# A minibinder against an Spx/MgsR family regulator, mutation by mutation

An arginine projects from a helix of the target, a Bacillota transcriptional regulator of the Spx/MgsR family, and our 85-residue helical minibinder surrounds it with aromatic and acidic side chains. All structures and effects described here are predictions, with no binding measurements behind them.

Target sequence: MALLFIEYPKCSTCQKAKRWLDSRAIAYEDRHIVEENPTEEELTAWIQKSGMPIKKFWNTSGQLYRQMELSRKLPEMSLEDQIKLLSTNGMLCKRPILVGEDFVLTGFREKEWEERISR

Starting binder: GQEENFTEENYSDERFWQFIDDNVGYTWELSEMKEQFFEMLDAVLAKIKSEKERKRVEKRMFIAFMRFAVEFMREKEKEEKKAKQ

In silico complex, binder last:
């Protein structure tokens, strides 16, 4: 089954991850995180599949995240409300997102990706 | 000149984010350092109750990060030039 690689083309971390995938001839579907942003349904499923806290899906170093003061607001929000907000703008999402059959990863860390994909 | 001197006098939020847009993609290491920087920043700001003080500390730390990033990029350029010899 092909991997889904959700990325922002101007992001250097996404560019590095894409080169990593290409250099290993790993097949993936390429999806633009802003033009085809994650939906509430997708985020709900991906967070559950990943086993990671929703914080891992937030772009905490992003301009929009900081301008909206989300580091202070998110602790007061329910999971449902966070997912709804996260689905409104792809620039709020941590990127890249790699969706596999039995895993989801956010951000690019070569060792972590190597451990999940090198089979 | 080429020397960038980031000070409180020439700072603006717009300048910081433009700097990030222009430069943080230089290497994956710098992108990762940006992530770690914001984690540290949030931990620091969480201990400050005054909104005015939080903004002042944030500004100073942004300036410090921009200075660090310029030095890091300069060192990487020196390393790359040696590797081409």
């Amino acid at each position: 089954m092909a991997l889904l690689f959700i990325e922002y083309p101007k992001c250097s971390t996404c560019q590095k991850a894409k080169r990593w995938l290409d250099s290993r001839a790993i097949a993936y579907e390429d999806r633009h995180i802003v033009e085809e942003n994650p939906t509430e349904e997708e985020l709900t499923a991906w967070i559950q599949k990943s086993g990671m806290p929703i914080k891992k899906f937030w772009n905490t170093s992003g301009q929009l995240y900081r301008q909206m003061e989300l580091s202070r607001k998110l602790p007061e929000m329910s999971l449902e409300d966070q997912i709804k907000l996260l689905s409104t703008n792809g620039m709020l999402c941590k990127r890249p997102i790699l969706v596999g059959e039995d895993f989801v990863l956010t951000g690019f860390r070569e060792k972590e990706w190597e451990e999940r994909i090198s089979r | 000149g080429q020397e960038e001197n980031f000070t409180e006098e020439n700072y603006s939020d717009e300048r910081f984010w433009q700097f990030i847009d222009d430069n943080v993609g230089y290497t994956w290491e710098l992108s990762e350092m940006k992530e770690q920087f914001f984690e540290m920043l949030d931990a620091v700001l969480a201990k400050i109750k005054s909104e005015k003080e939080r903004k002042r500390v944030e500004k100073r730390m942004f300036i410090a990060f921009m200075r660090f990033a310029v030095e890091f990029m300069r060192e990487k350029e020196k390393e790359e030039k040696k590797a081409k010899q």

That arginine is target R66. Binder W17, on helix 1, and F38, on helix 2, pack against it, while binder D42 and E58 form salt bridges to it. Elsewhere, binder E35 pairs with target K94, and binder W28 lies against target K16. Each variant carries mutations in the binder and is compared with the current lead, initially this starting design.

## E35K and E51Q

Together, E35K and E51Q are predicted to be strongly deleterious. Binder E35, on helix 2, hydrogen-bonds to target S61 and forms a salt bridge with K94, so a lysine here would face a like charge. E51Q removes a helix 3 charge near target E69. The variant cannot be placed reliably, and the effects of the mutations cannot be separated.

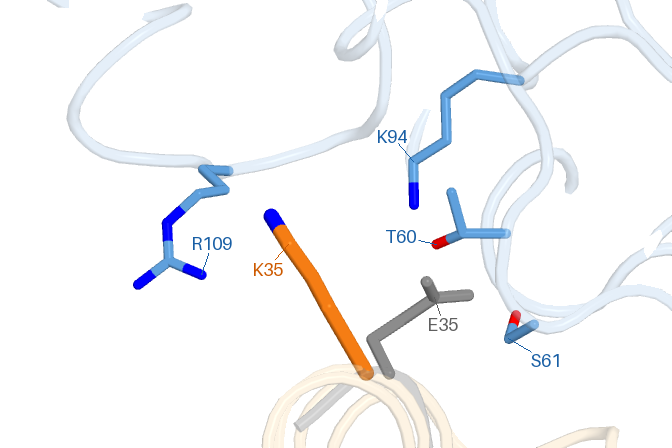
E35K is laid onto the earlier design's pose, with the old side chain gray, the new one orange, and target T60, S61, K94 and R109 blue. The close-ups each come from a single predicted structure, whose polar contacts are dashed; only those that persist from model to model count as bonds in the text.

## E35G and R54M

The variant with E35G and R54M ranks worse. Glycine removes the carboxylate facing target K94 and may loosen helix 2, while methionine removes a positive charge on helix 3 near target R72. Any relief of repulsion appears insufficient, though the pose is too uncertain to show why.

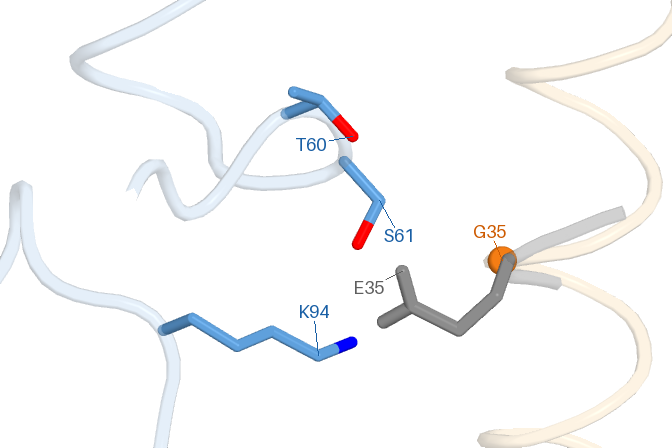
E35G is shown with target T60, S61 and K94.

## D21E

D21E is predicted to impair binding. In the current lead this helix 1 aspartate has no consistent partner on the target, and the longer glutamate yields no dependable pose. The contacts do not explain the loss.

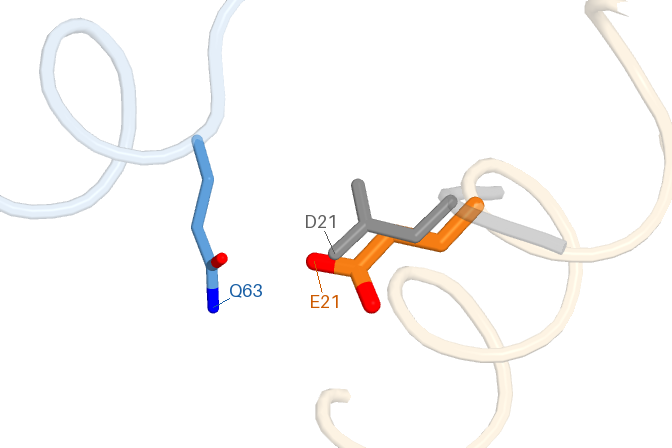
D21E is shown with target Q63.

## E35F

E35F gives a predicted loss. Phenylalanine can replace neither the hydrogen bond to target S61 nor the salt bridge to K94. Its placement is uncertain, but this single mutation suggests that the glutamate's polar contacts matter in the starting design.

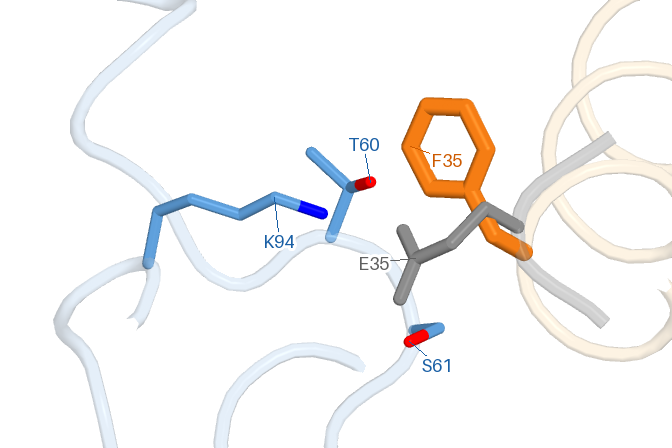
E35F appears beside target T60, S61 and K94.

## L41W

L41W ranks far worse. The leucine, on helix 2, only grazes target R66. A bulky indole might crowd the binder side chains gathered around that arginine, although there is no trustworthy model of the complex to confirm it.

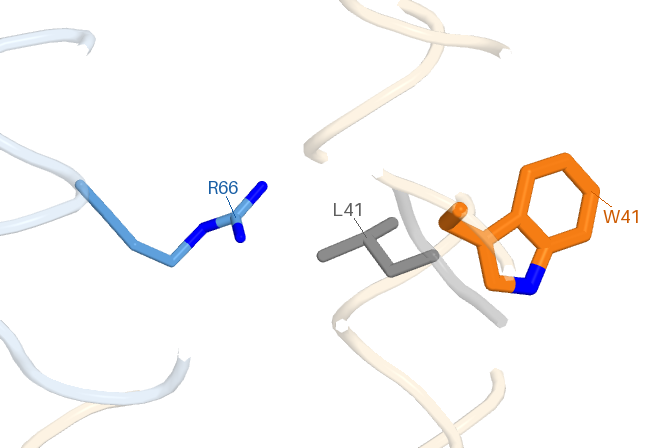
L41W is drawn with target R66.

## E32D and R54L

Combining E32D with R54L brings a large predicted loss. Binder E32, on helix 2, just reaches target R109, and aspartate shortens that reach. Leucine at binder position 54 removes the like charge near target R72. The binding mode is unresolved, and either mutation could be responsible.

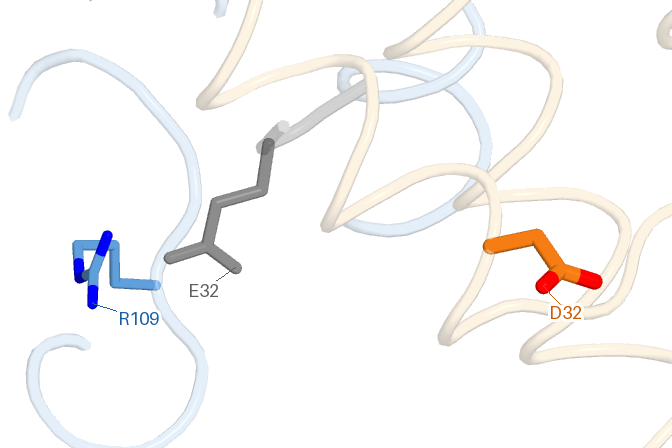
E32D is overlaid on the earlier design's pose, with target R109.

## F38V

F38V is predicted to impair binding severely, and leaves the pose in doubt. The original ring rests against target S61 and R66. Valine is probably too short to cover that surface, and its branched side chain is less comfortable in a helix.

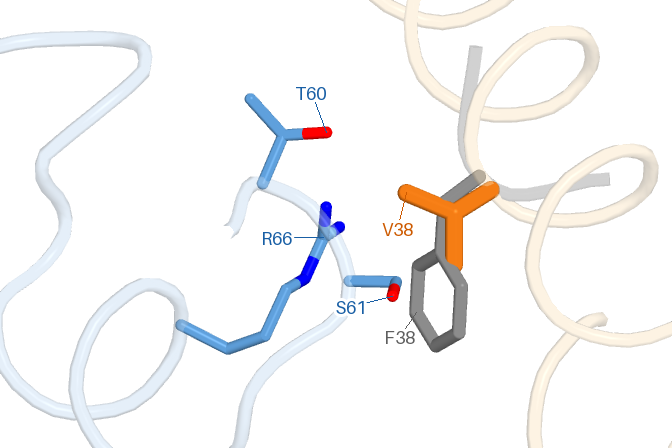
F38V is shown with target T60, S61 and R66.

## E35A

E35A is predicted to be strongly deleterious. No reliable complex emerges, but alanine suits a helix well, so the missing contacts with target S61 and K94 are a likelier cause than a disturbed backbone. The contacts do not explain why alanine costs more than phenylalanine.

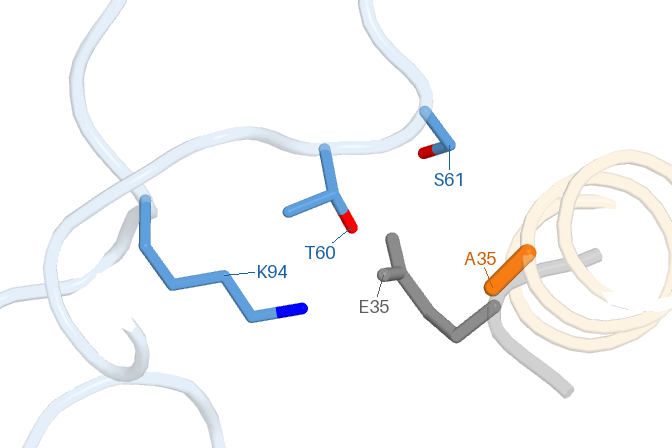
E35A is drawn with target T60, S61 and K94.

## D42N

With D42N, the design ranks far worse. Asparagine keeps roughly the shape of this helix 2 aspartate but lacks the charge for its salt bridge to target R66. The binder no longer settles into a clear pose, which suggests that the charge helps anchor it.

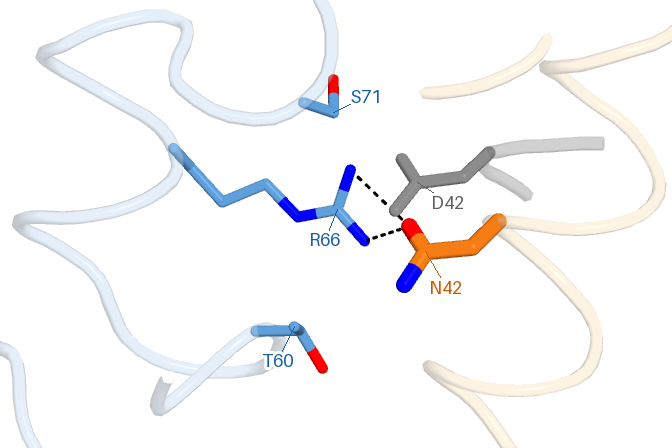
D42N appears with target T60, R66 and S71.

## F38Y

F38Y produces a large predicted loss. Only a hydroxyl is added to the ring lying against target S61 and R66. There may be no room or polar partner for it, though the uncertain pose leaves that an inference.

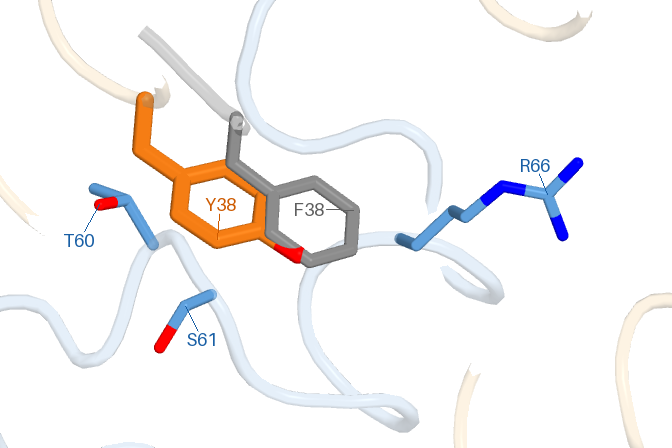
F38Y is drawn beside target T60, S61 and R66.

## K34T

K34T is predicted to be neutral. On helix 2, both lysine and threonine merely brush target S61. Hydrogen bonds involving backbone appear from binder D22 to target S12 and from binder G25 to target T13, and binder L41 settles against target R66. Meanwhile binder E35 loses its hydrogen bond to target S61. These shifts seem to balance, and the mutation is not kept.

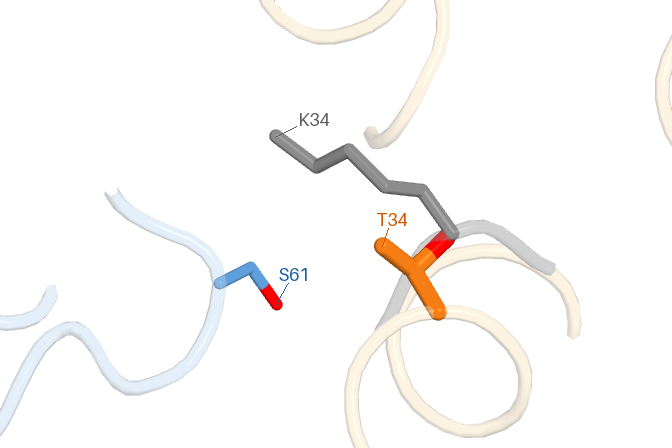
K34T is shown with target S61.

## W28N

W28N ranks worse. The tryptophan, on helix 2, leans on target K16, and a small neutral amide presumably gives up that packing without supplying a useful replacement. Where the asparagine would sit is unclear.

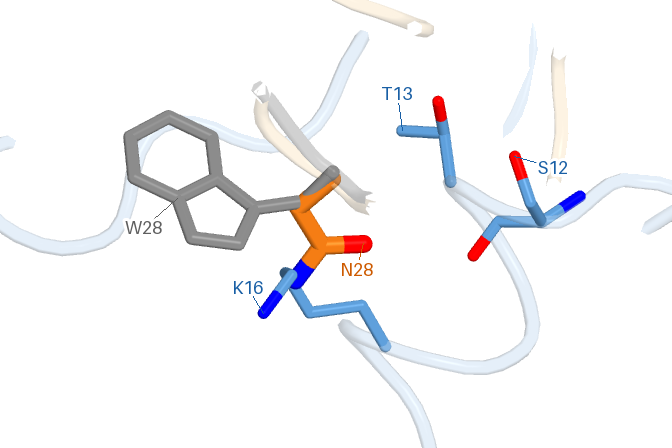
W28N is superposed on the earlier design's pose, with target S12, T13 and K16.

## W17Q

A large predicted loss follows from W17Q. The indole covers target G62, Q63 and R66, and the variant has no convincing pose without it. A flexible, polar glutamine is probably a poor substitute for a flat ring on this patch.

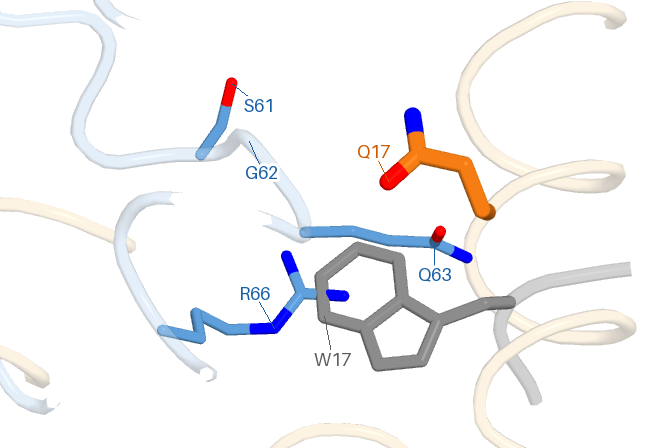
W17Q appears with target S61, G62, Q63 and R66.

## F38L

F38L is predicted to be strongly deleterious. Leucine is hydrophobic and favors helices, yet it gives no well-defined complex. Taken with valine and tyrosine, this suggests that the surface at target S61 and R66 prefers the particular shape of an unsubstituted phenyl ring.

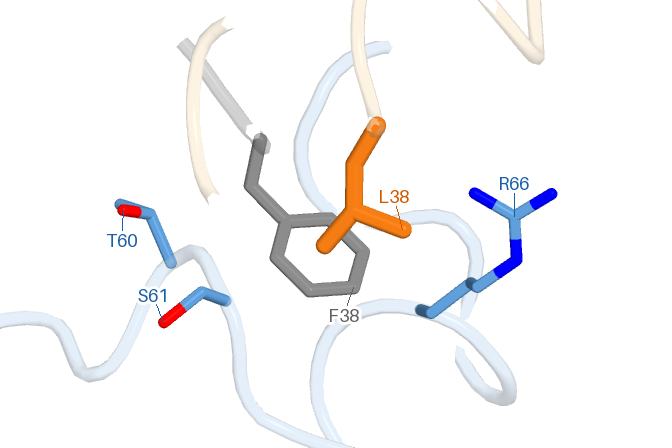
F38L is shown beside target T60, S61 and R66.

## W17Y

W17Y is predicted to improve binding, and this variant becomes the current lead. Tyrosine stays against target G62 and Q63, though it drops the packing with R66. Binder K34 now rests on target S61, while binder E35 loses its hydrogen bond to that serine. Given the glutamine result, position 17 seems to need a ring, and the smaller one may seat more easily.

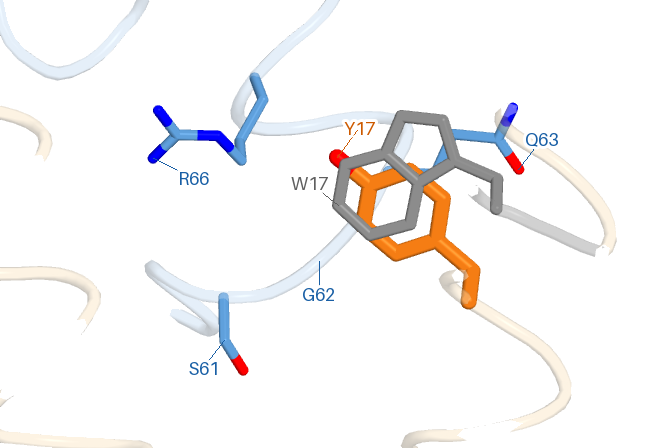
W17Y is drawn with target S61, G62, Q63 and R66.

## D13L

D13L ranks far worse than the current lead. This helix 1 aspartate makes only glancing contact with target Q63, yet the leucine variant cannot be positioned with any certainty. So slight a contact does not account for a loss this large.

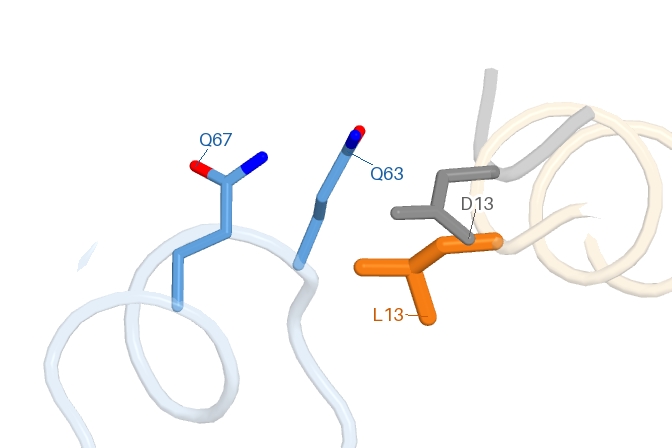
D13L appears with target Q63 and Q67.

## D42E

The predicted effect of D42E is neutral. The longer side chain trades the salt bridge with target R66 for a hydrogen bond to target S71, while binder Y17 gains a hydrogen bond to the arginine. The new contacts may compensate for the old one. The current lead keeps its aspartate.

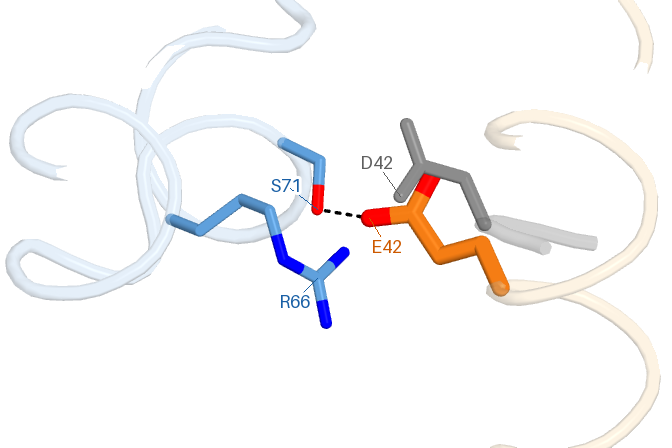
D42E is shown with target R66 and S71.

## W28E

W28E brings a predicted gain and is carried forward alongside W17Y. With Y17 present, the tryptophan lies against target R109, having shifted from K16. Glutamate instead hydrogen-bonds to the backbone of target E110, despite that residue's like charge. Binder Y26 also gains a hydrogen bond to target Q15, and binder K34 is no longer close to the positive charge of target K94. Glutamate may offer a reach or charge that asparagine lacks, although the asparagine variant has a different parent.

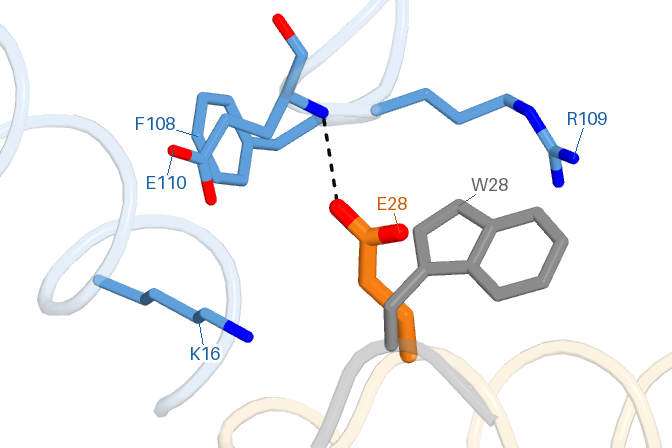
W28E is drawn with target K16, F108, R109 and E110.

## D21E and D22E

The pair D21E and D22E is predicted to be beneficial, and both enter the current lead. In the parent, binder D21 now has backbone hydrogen bonds with target S12 and a salt bridge to target R95. Glutamate preserves these and adds packing against target Y8 and C11. Binder position 22 only skims target K10 and S12 with either side chain, and binder Y17 gains packing against target R66.

D21E alone ranks worse in the starting design, so its extra length may help only once helix 1 is seated against this part of the target. D22E could also contribute, and no variant separates the two in this background.

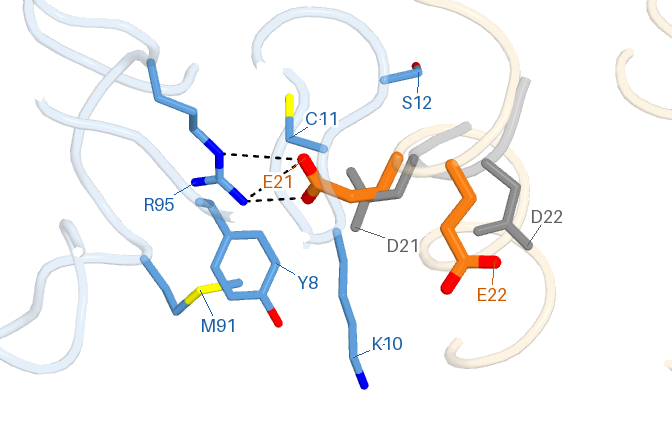
D21E and D22E are shown with target Y8, K10, C11, S12, M91 and R95.

## The design with W17Y, D21E, D22E and W28E

The best design of the series carries these four mutations and ranks far better than the start, with a confidently predicted interface.

Final binder: GQEENFTEENYSDERFYQFIEENVGYTEELSEMKEQFFEMLDAVLAKIKSEKERKRVEKRMFIAFMRFAVEFMREKEKEEKKAKQ

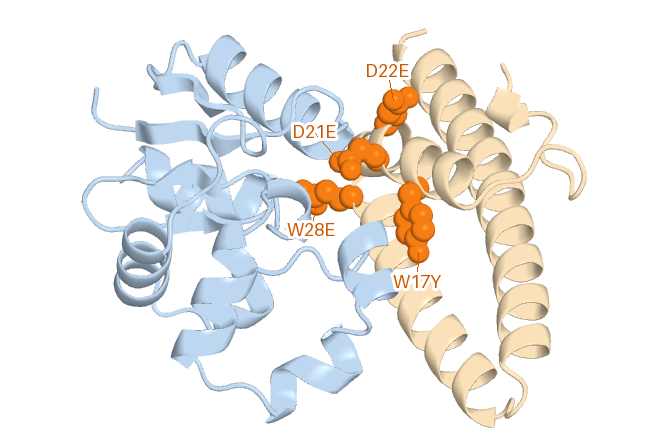
The whole final complex is shown with the target pale blue, the binder pale orange, and side chains that differ from the start as orange spheres.

The predictions favor a binder that surrounds target R66 with rings and acids. That means tyrosine at binder position 17, which covers target G62 and Q63 and hydrogen-bonds to the arginine, and phenylalanine at 38, against target S61 and R66. Binder D42 and E58 supply the salt bridges. Glutamate is tolerated at 42, while 58 is never varied.

They also favor glutamate at binder position 28, reaching the backbone of target E110, and, in that setting, glutamates at 21 and 22 together, with 21 engaging target Y8, C11, S12 and R95. Supporting contacts run from binder G25 and Y26 to the target helix bearing S12, Q15 and K16, from binder E32 to target R109, and from binder K34 to target S61.

The binder changes to avoid, on these predictions, are valine, leucine or tyrosine at 38, a neutral amide at 17, 28 or 42, tryptophan at 41 and leucine at 13. Binder E35 is also best retained: it is not among the main contacts of the final model, but every variant that replaces it ranks below the starting design.